# Side-chain changes in a minibinder designed against peptide deformylase

The target was a bacterial peptide deformylase: MDRKPLQLRYYGDPTLRRKADAVETVDPETRRIIEAMFDCMYRERGIGLAAPQVGIARRIFVVDVEGEGGERTKLALVNPEIKEKRGSVTGEEGCLSIPGIHEDVKRHAEVVFEGLNERGERVLVPAQGLLARALQHELDHLDGILFIDRLSAIRRKLLEPKLARMQARDDREPEPSPSATPSF

The starting design was a 93-residue minibinder: MVEISFRLAGRRRRLDFELPGVSPDSAPRELWEAVEALLGGRPQALVRVGRAYLVVFSRAPRRRVARTIRAALREAGGPDEDLDVDAIVVRIR

Backbone model:
């Protein structure tokens, strides 16, 4: 069956605020969604994507992150959970659904995720650095949490005019601004 | 127990390492640290298969694991140049 391309949803879309539902079984439809999510992520030049960002309220995310030393981690997780977390690190984040905004966000420095892969197998994924940040960012999307929610009250307030303009233009894709940091 | 299966000159071989405190029920960090200490490569993921974990390595850590196996084979006086890096399988049982 032909698959239709998934389309990115942008800030102001209520789908970004809905808590995603658990997936009962990793079936062929779930695998098709995962494939389409990777395609969308690559097309948009991101390193991570959660299903709510494409209007699908299921607990699925994908990442393709190159870490220090060039090690690439490409994976999909279904029903992801954090099993272990340690430490704290602040670093810059951006989001494909909130173009033009990049802010420093505090995350756990090291995490271990558990979830199901595209074959329905349980997996444990250790992460640090950019991968750990990406995984935590994508997990937030499944709970309707955006990275701007994790900013200080002052930083969030300073962003409000820009965010309001983004919502007022909800019929148009916002123009991206340049950044060295990849978007999640 | 960490179980290493590999192919050397077309024959499947197996090494088993009984490490204190390492089993499929150990905390995830203990599993990663033990495998990296033993084999020189940090796991990318652990996949649950029955009562065991299959250890997944990305390309560079897998090459480091192969180097560890080759060094052990040379120390034992055996051949090491016919090791098939892509056939290395590591399990935690």
């Amino acid at each position: 069956m032909d698959r239709k391309p998934l389309q990115l949803r942008y800030y102001g879309d209520p789908t970004l605020r809905r808590k995603a539902d658990a997936v009962e079984t990793v079936d062929p439809e779930t695998r098709r969604i995962i494939e389409a999510m990777f395609d969308c992520m690559y097309r948009e030049r991101g390193i991570g994507l959660a299903a709510p960002q494409v209007g699908i309220a299921r607990r699925i995310f994908v990442v393709d992150v190159e870490g220090e030393g060039g090690e690439r981690t490409k994976l999909a997780l279904v029903n992801p959970e954090i099993k272990e977390k340690r430490g704290s690190v602040t670093g810059e984040e951006g989001c494909l659904s909130i173009p033009g905004i990049h802010e420093d966000v505090k995350r756990h420095a090291e995490v271990v995720f558990e979830g199901l892969n595209e074959r329905g197998e349980r997996v444990l994924v250790p992460a640090q650095g950019l991968l750990a940040r990406a995984l935590q960012h994508e997990l937030d999307h499944l709970d309707g949490i955006l990275f701007i929610d994790r900013l200080s009250a002052i930083r969030r307030k300073l962003l409000e005019p820009k965010l309001a303009r983004m919502q007022a233009r909800d019929d148009r894709e916002p123009e991206p601004s340049p950044s060295a940091t990849p978007s999640f | 127990m960490v179980e290493i299966s590999f192919r050397l000159a077309g024959r499947r071989r197996r090494l088993d390492f009984e490490l204190p405190g390492v089993s499929p029920d150990s905390a995830p960090r203990e599993l990663w640290e033990a495998v990296e200490a033993l084999l020189g490569g940090r796991p990318q993921a652990l996949v649950r298969v029955g009562r065991a974990y299959l250890v997944v390595f990305s390309r560079a850590p897998r090459r480091r694991v192969a180097r560890t196996i080759r060094a052990a084979l040379r120390e034992a006086g055996g051949p090491d140049e016919d090791l098939d890096v892509d056939a290395i399988v590591v399990r935690i049982r």

The site lay on the target's β-strands, where the nonpolar Val112, Val123, Leu124, Val125 and Pro126 were accompanied by charged residues, including Glu71, Glu84, Arg86, Glu121 and Arg122. The binder approached with its first helix and its third strand, the latter forming backbone hydrogen bonds with target Arg122 and Leu124.

All structures and outcomes described here were computed, and none was measured. Each mutant was made from, and compared with, the best design so far, termed the baseline.

## 1. Phenylalanine at position 32

Judged against the starting design, phenylalanine in place of Trp32 greatly improved predicted binding. From the binder's first helix, tryptophan had rested on target Val112, Leu124, Val125 and Pro126, and phenylalanine kept all but Val125. The smaller ring may have fitted this nonpolar patch more comfortably. The mutant became the baseline.

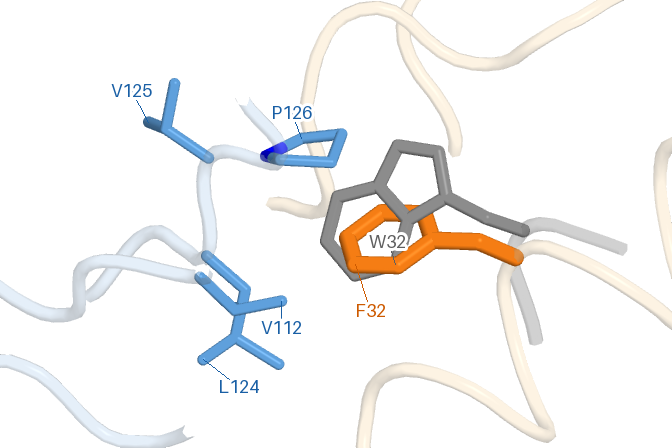
Phenylalanine (orange) in place of Trp32 (gray), with target Val112, Leu124, Val125 and Pro126 (blue). Throughout, dashed lines are the polar contacts of just the one model drawn; some don't hold up in repeat predictions, and the text doesn't count them.

## 2. Lysine at position 29

When lysine was introduced in place of Arg29, looser binding was predicted. In the first helix, both residues made a backbone hydrogen bond with target Glu84 and lay near the similarly charged target Arg86. These contacts did not explain the decline, but conserving the positive charge was evidently not enough. Arginine was retained.

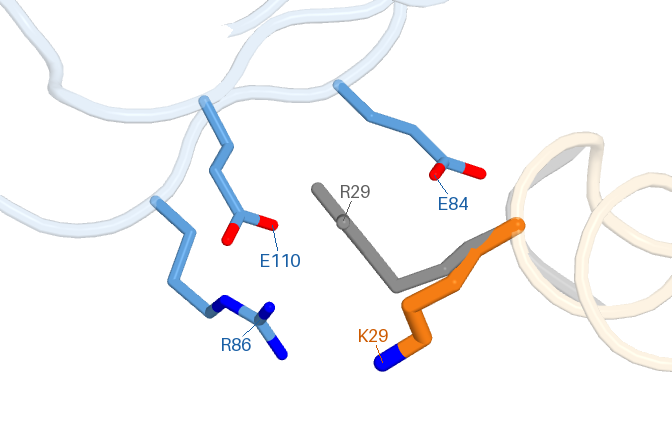
Lysine in place of Arg29, with target Glu84, Arg86 and Glu110.

## 3. Leucine at position 27

The mutant with leucine in place of Ala27 registered a fall in predicted affinity. Either side chain at this loop position only grazed target Glu84, while elsewhere binder Ser58 ceased to lean on target Glu71. The added bulk thus gained no new contact and may have shifted the binder. Alanine stayed.

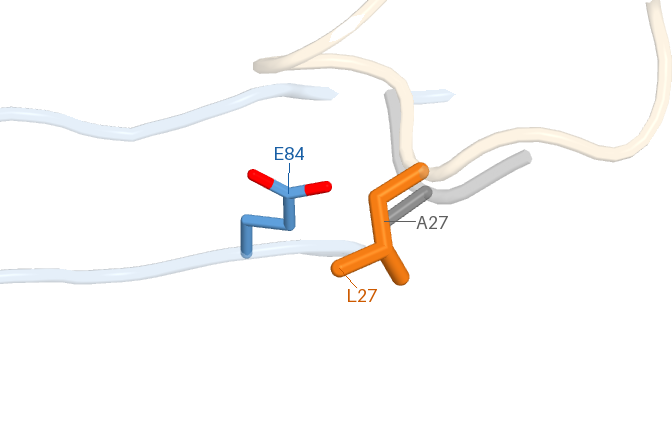
Leucine in place of Ala27, with target Glu84.

## 4. Valine at position 46 and glutamate at position 58

The joint effect of valine in place of Leu46 and glutamate in place of Ser58 was to lower predicted affinity sharply. Leu46, in the binder's third strand, had met target Leu124 through both backbone and side chain, and the loop residue Ser58 had hydrogen-bonded to target Glu71. The mutant could not be placed reliably on the target and was discarded. Valine's shorter reach or repulsion between the glutamates could have been responsible, but the two were not separated.

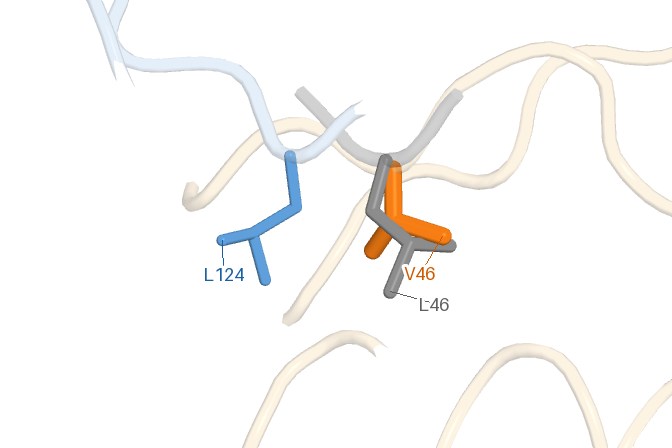
Valine in place of Leu46, superimposed on the baseline pose, with target Leu124.

## 5. Tyrosine at position 32

Relative to the baseline, tyrosine in place of Phe32 diminished predicted binding. The ring still lay against target Val112 and Pro126 but lost Leu124. Tyrosine differs only by a hydroxyl, which is costly to remove from water and may have displaced the ring on this nonpolar surface. Phenylalanine was kept.

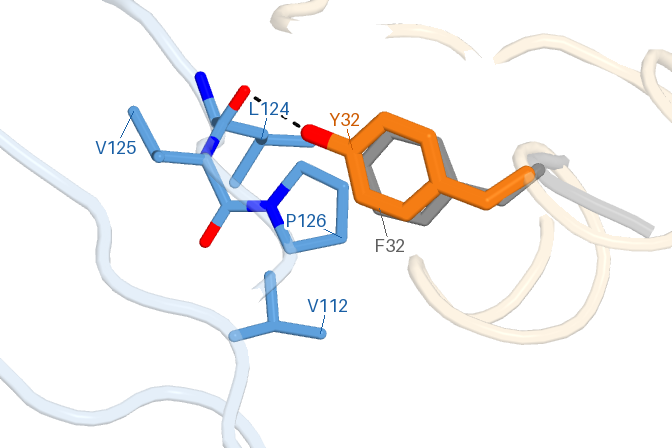
Tyrosine in place of Phe32, with target Val112, Leu124, Val125 and Pro126.

## 6. Valine at position 32 and isoleucine at position 46

With valine in place of Phe32 and isoleucine in place of Leu46, modelled binding became far looser. Both original residues had touched target Leu124, with Phe32 also covering Val112 and Pro126, and no dependable bound arrangement remained. Valine lacks the ring's reach, while isoleucine branches closer to the backbone than leucine, so either could have spoiled the fit. Neither was adopted.

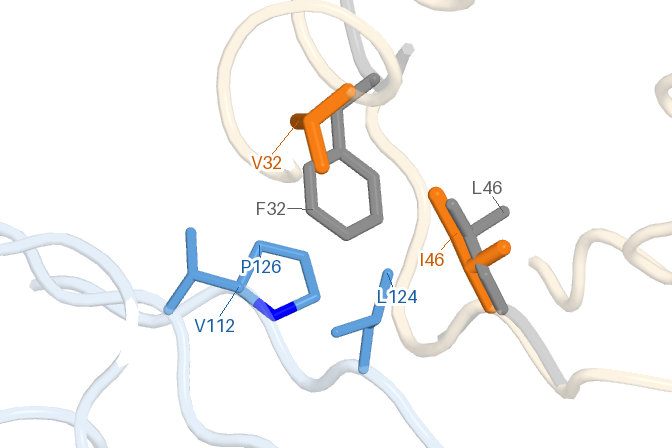
Valine in place of Phe32 and isoleucine in place of Leu46, with target Val112, Leu124 and Pro126.

## 7. Glutamine at position 32

For glutamine in place of Phe32, predicted affinity was down steeply. Where the ring had spanned target Val112, Leu124 and Pro126, the mutant had no well-defined interface. A flexible, polar amide was probably a poor partner for these side chains, consistent with the milder loss from tyrosine. The baseline stood.

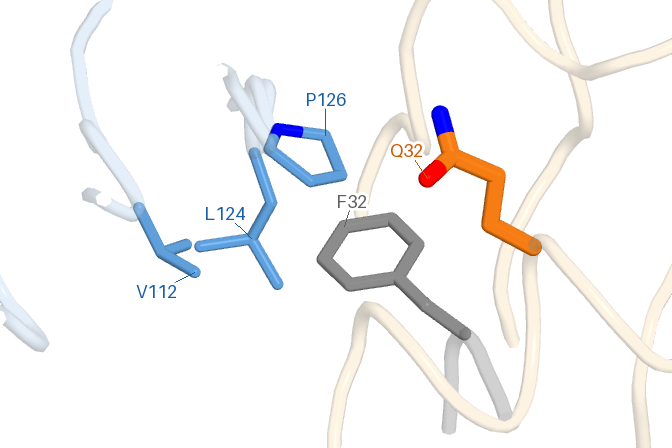
Glutamine in place of Phe32, with target Val112, Leu124 and Pro126.

## 8. Glutamine at position 29

Glutamine in place of Arg29 left predicted affinity about the same. The backbone hydrogen bond with target Glu84 and the like-charge approach to Arg86 gave way to packing against target Glu84 and Val112. Gains and losses may have cancelled, and a positive charge appeared dispensable here. The baseline kept arginine.

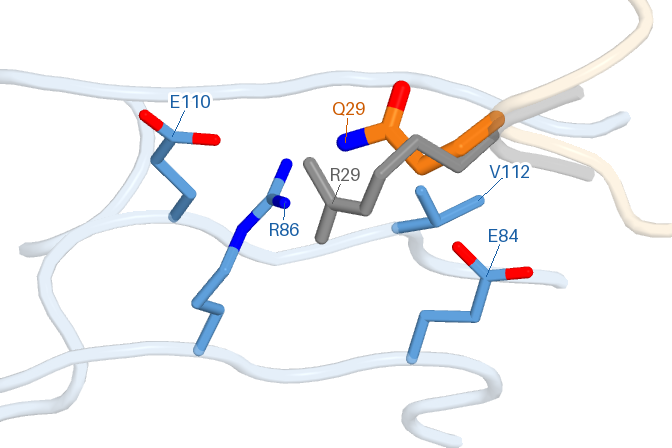
Glutamine in place of Arg29, with target Glu84, Arg86, Glu110 and Val112.

## 9. Phenylalanine at position 53

Compared with the baseline, phenylalanine in place of Tyr53 made no appreciable difference to predicted binding. Both rings reached from the binder's fourth strand to target Leu124, suggesting that the hydroxyl contributed little. The change was not carried forward.

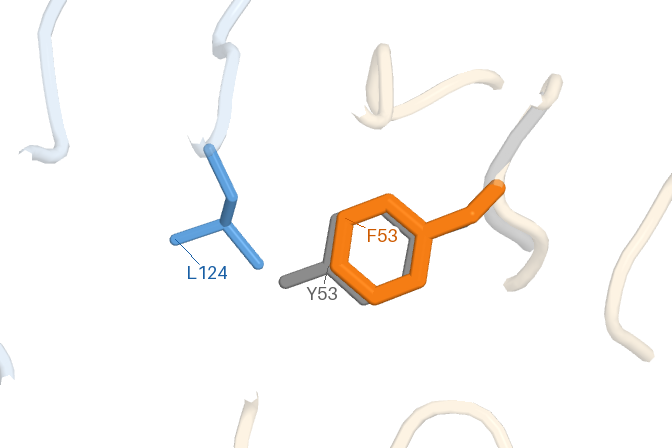
Phenylalanine in place of Tyr53, with target Leu124.

## 10. Asparagine at position 28

Introducing asparagine in place of Pro28 gave much looser computed binding. Proline had nestled against target Glu84, Val112 and Leu124, and without it the binder's placement became uncertain. Its ring offers a compact nonpolar surface and restrains the backbone at the start of the helix, and asparagine probably served neither role. Proline was retained.

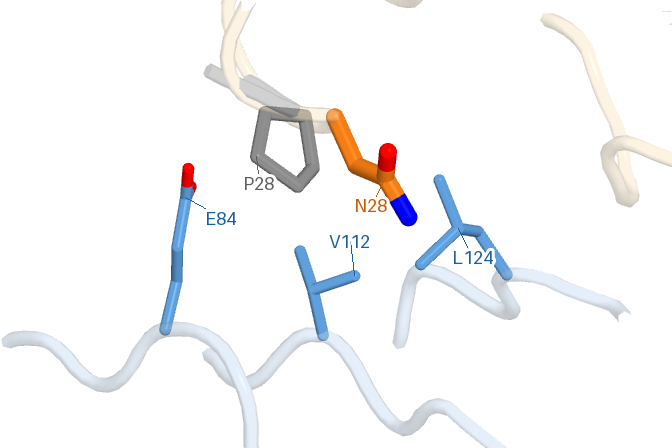
Asparagine in place of Pro28, superimposed on the baseline pose, with target Glu84, Val112 and Leu124.

## 11. Glutamate at position 78

The mutant with glutamate in place of Gly78 registered a rise in predicted affinity. Neither residue at this loop position made lasting contact with the target, so the interface offered no explanation. An indirect effect on loop flexibility or overall charge was possible. The new baseline carried Phe32 and Glu78.

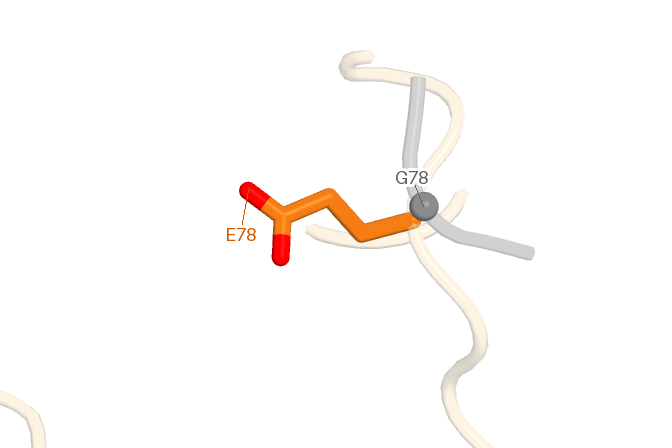
Glutamate in place of Gly78, with no target residue near enough to be drawn.

## 12. Glutamate at position 29

The effect of glutamate in place of Arg29 was to lower predicted affinity greatly. The backbone hydrogen bond with target Glu84 survived, but packing against target Arg86 was lost, and the new carboxylate lay close to that of Glu84. Since neutral glutamine had been tolerated, repulsion between the acids seemed a likelier cause than loss of the positive charge. The change was rejected.

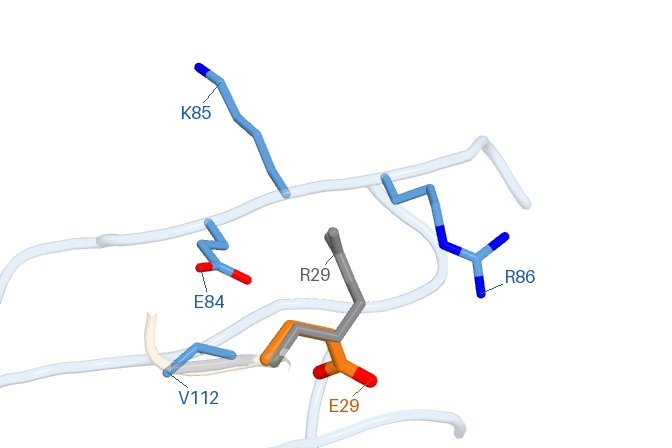
Glutamate in place of Arg29, with target Glu84, Lys85, Arg86 and Val112.

## 13. Arginine at position 47

Judged against the baseline, arginine in place of Val47 severely diminished predicted binding. It preserved this third-strand position's contacts with target Glu121 and Val123 and even added a salt bridge to Glu121, so the contacts did not account for the loss. Valine's preference for β-structure, or the cost of partly burying a charge, may have outweighed the ion pair. Valine remained.

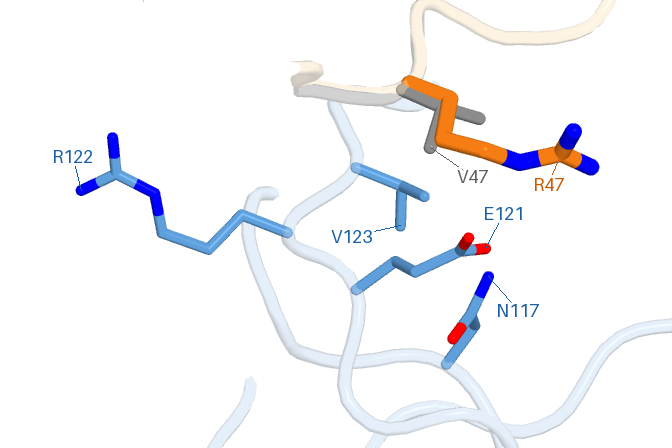
Arginine in place of Val47, with target Asn117, Glu121, Arg122 and Val123.

## 14. Glutamate at position 49

When glutamate was put in place of Val49, far looser binding was predicted. Val49 had made no persistent contact with the target, yet the mutant yielded no convincing complex. A charge here may have disturbed the binder's own third strand, whose neighbouring Arg48 paired with target Arg122. The mutant was set aside.

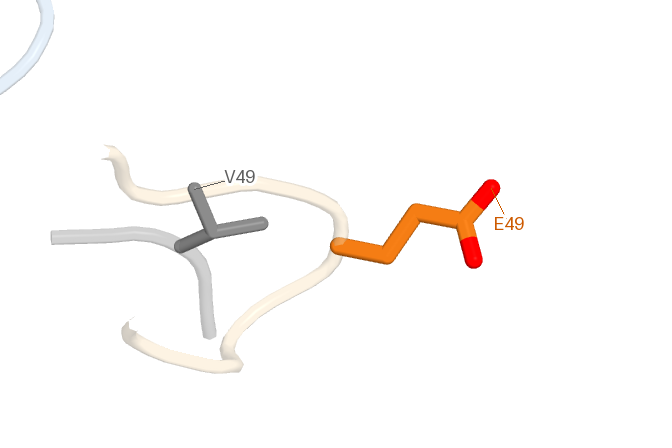
Glutamate in place of Val49, superimposed on the baseline pose, with no target residue near enough to be drawn.

## 15. Arginine at position 17 and tryptophan at position 53

For arginine in place of Phe17 together with tryptophan in place of Tyr53, predicted affinity was up. Position 17, in the binder's second strand, had no sustained target contact before or after. Tryptophan kept the contact with target Leu124 and extended to Arg122, whose long side chain offers a suitable surface for a broad aromatic ring. That contact was a plausible contributor, although neither change was tested alone. Both entered the baseline.

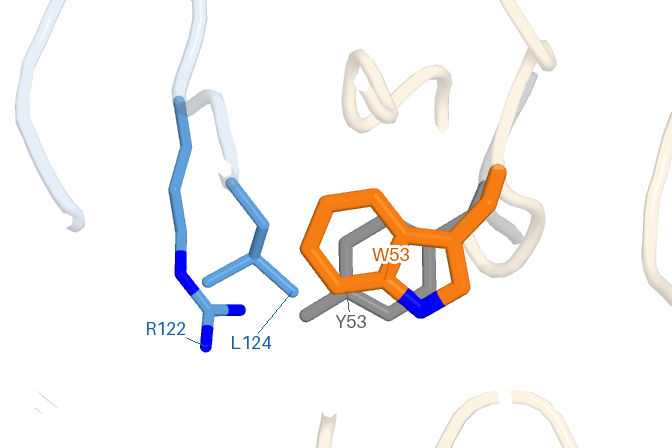
Tryptophan in place of Tyr53, with target Arg122 and Leu124.

## 16. Arginine at position 28 and glutamate at position 29

Together, arginine in place of Pro28 and glutamate in place of Arg29 lowered predicted affinity drastically. In the baseline, Pro28 sat against target Glu84, Val112 and Leu124, and Arg29 now formed a salt bridge with Glu84. The mutant had no trustworthy binding geometry and was dropped. Glutamate at position 29 had already been very damaging alone, so any further cost of replacing proline could not be assessed.

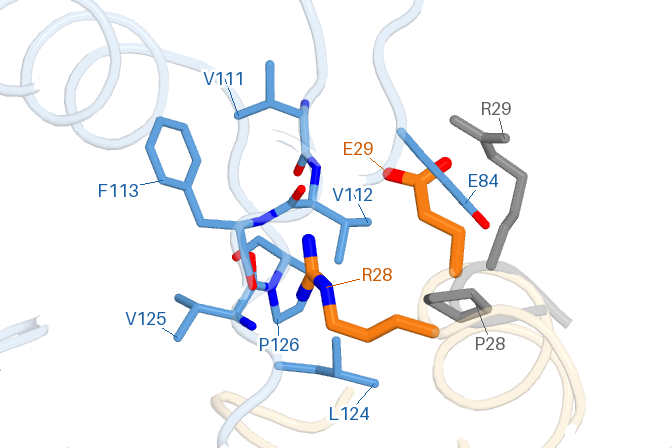
Arginine in place of Pro28 and glutamate in place of Arg29, superimposed on the baseline pose, with target residues including Glu84, Val112 and Leu124.

## 17. Lysine at positions 29 and 46

Against the baseline, lysine in place of both Arg29 and Leu46 greatly diminished predicted binding. Arg29 had paired with target Glu84 and Leu46 with target Leu124, but the mutant could not be positioned with confidence. Lysine at position 29 alone had cost less on an earlier baseline, suggesting that a charge beside the nonpolar Leu124 added to the loss. Neither change was kept.

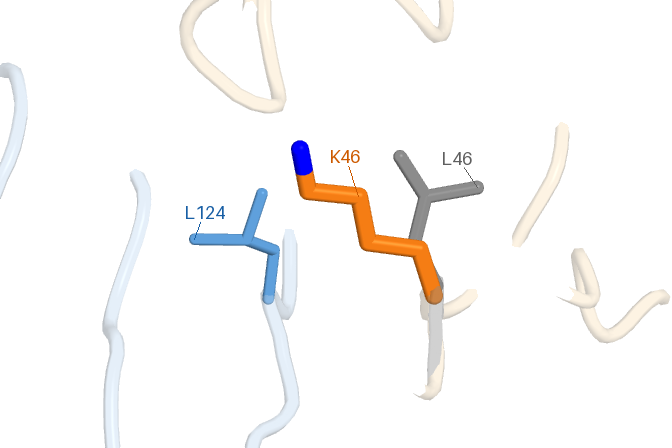
Lysine in place of Leu46, superimposed on the baseline pose, with target Leu124.

## The final design and the preferences of the site

The best design was mutant 15, which differed from the start by Arg17, Phe32, Trp53 and Glu78 and was predicted to bind far better.

Its sequence was: MVEISFRLAGRRRRLDRELPGVSPDSAPRELFEAVEALLGGRPQALVRVGRAWLVVFSRAPRRRVARTIRAALREAGEPDEDLDVDAIVVRIR

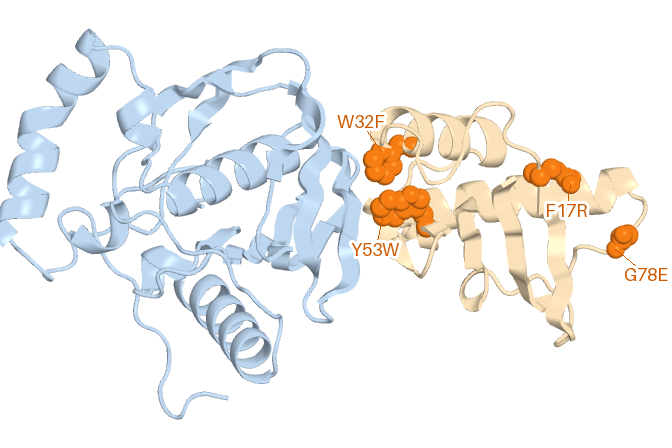
The final complex, with the target pale blue, the binder pale orange and the side chains that differ from the start as orange spheres.

The predictions favoured a nonpolar cluster around target Leu124, formed by binder positions 28, 32, 46 and 53. Phenylalanine was preferred at 32 over larger or more polar residues, and proline at 28 over asparagine. Position 53 accommodated each aromatic ring tried, with tryptophan part of an improved pair. Leucine remained the safest choice at 46, although it was only ever replaced alongside another change.

Beside this cluster, binder Leu46 and Arg48 paired through the backbone with target Leu124 and Arg122, while binder Gln44 hydrogen-bonded to target Arg72 and Thr73, and Ser58 to target Glu71. The predictions favoured valine over the charged residues tried at binder positions 47 and 49, even where a salt bridge was gained. At 29 they accepted arginine or glutamine but disfavoured lysine and especially glutamate, and at 27 they preferred alanine to the bulkier leucine. They also favoured glutamate at 78, for reasons the contacts did not reveal.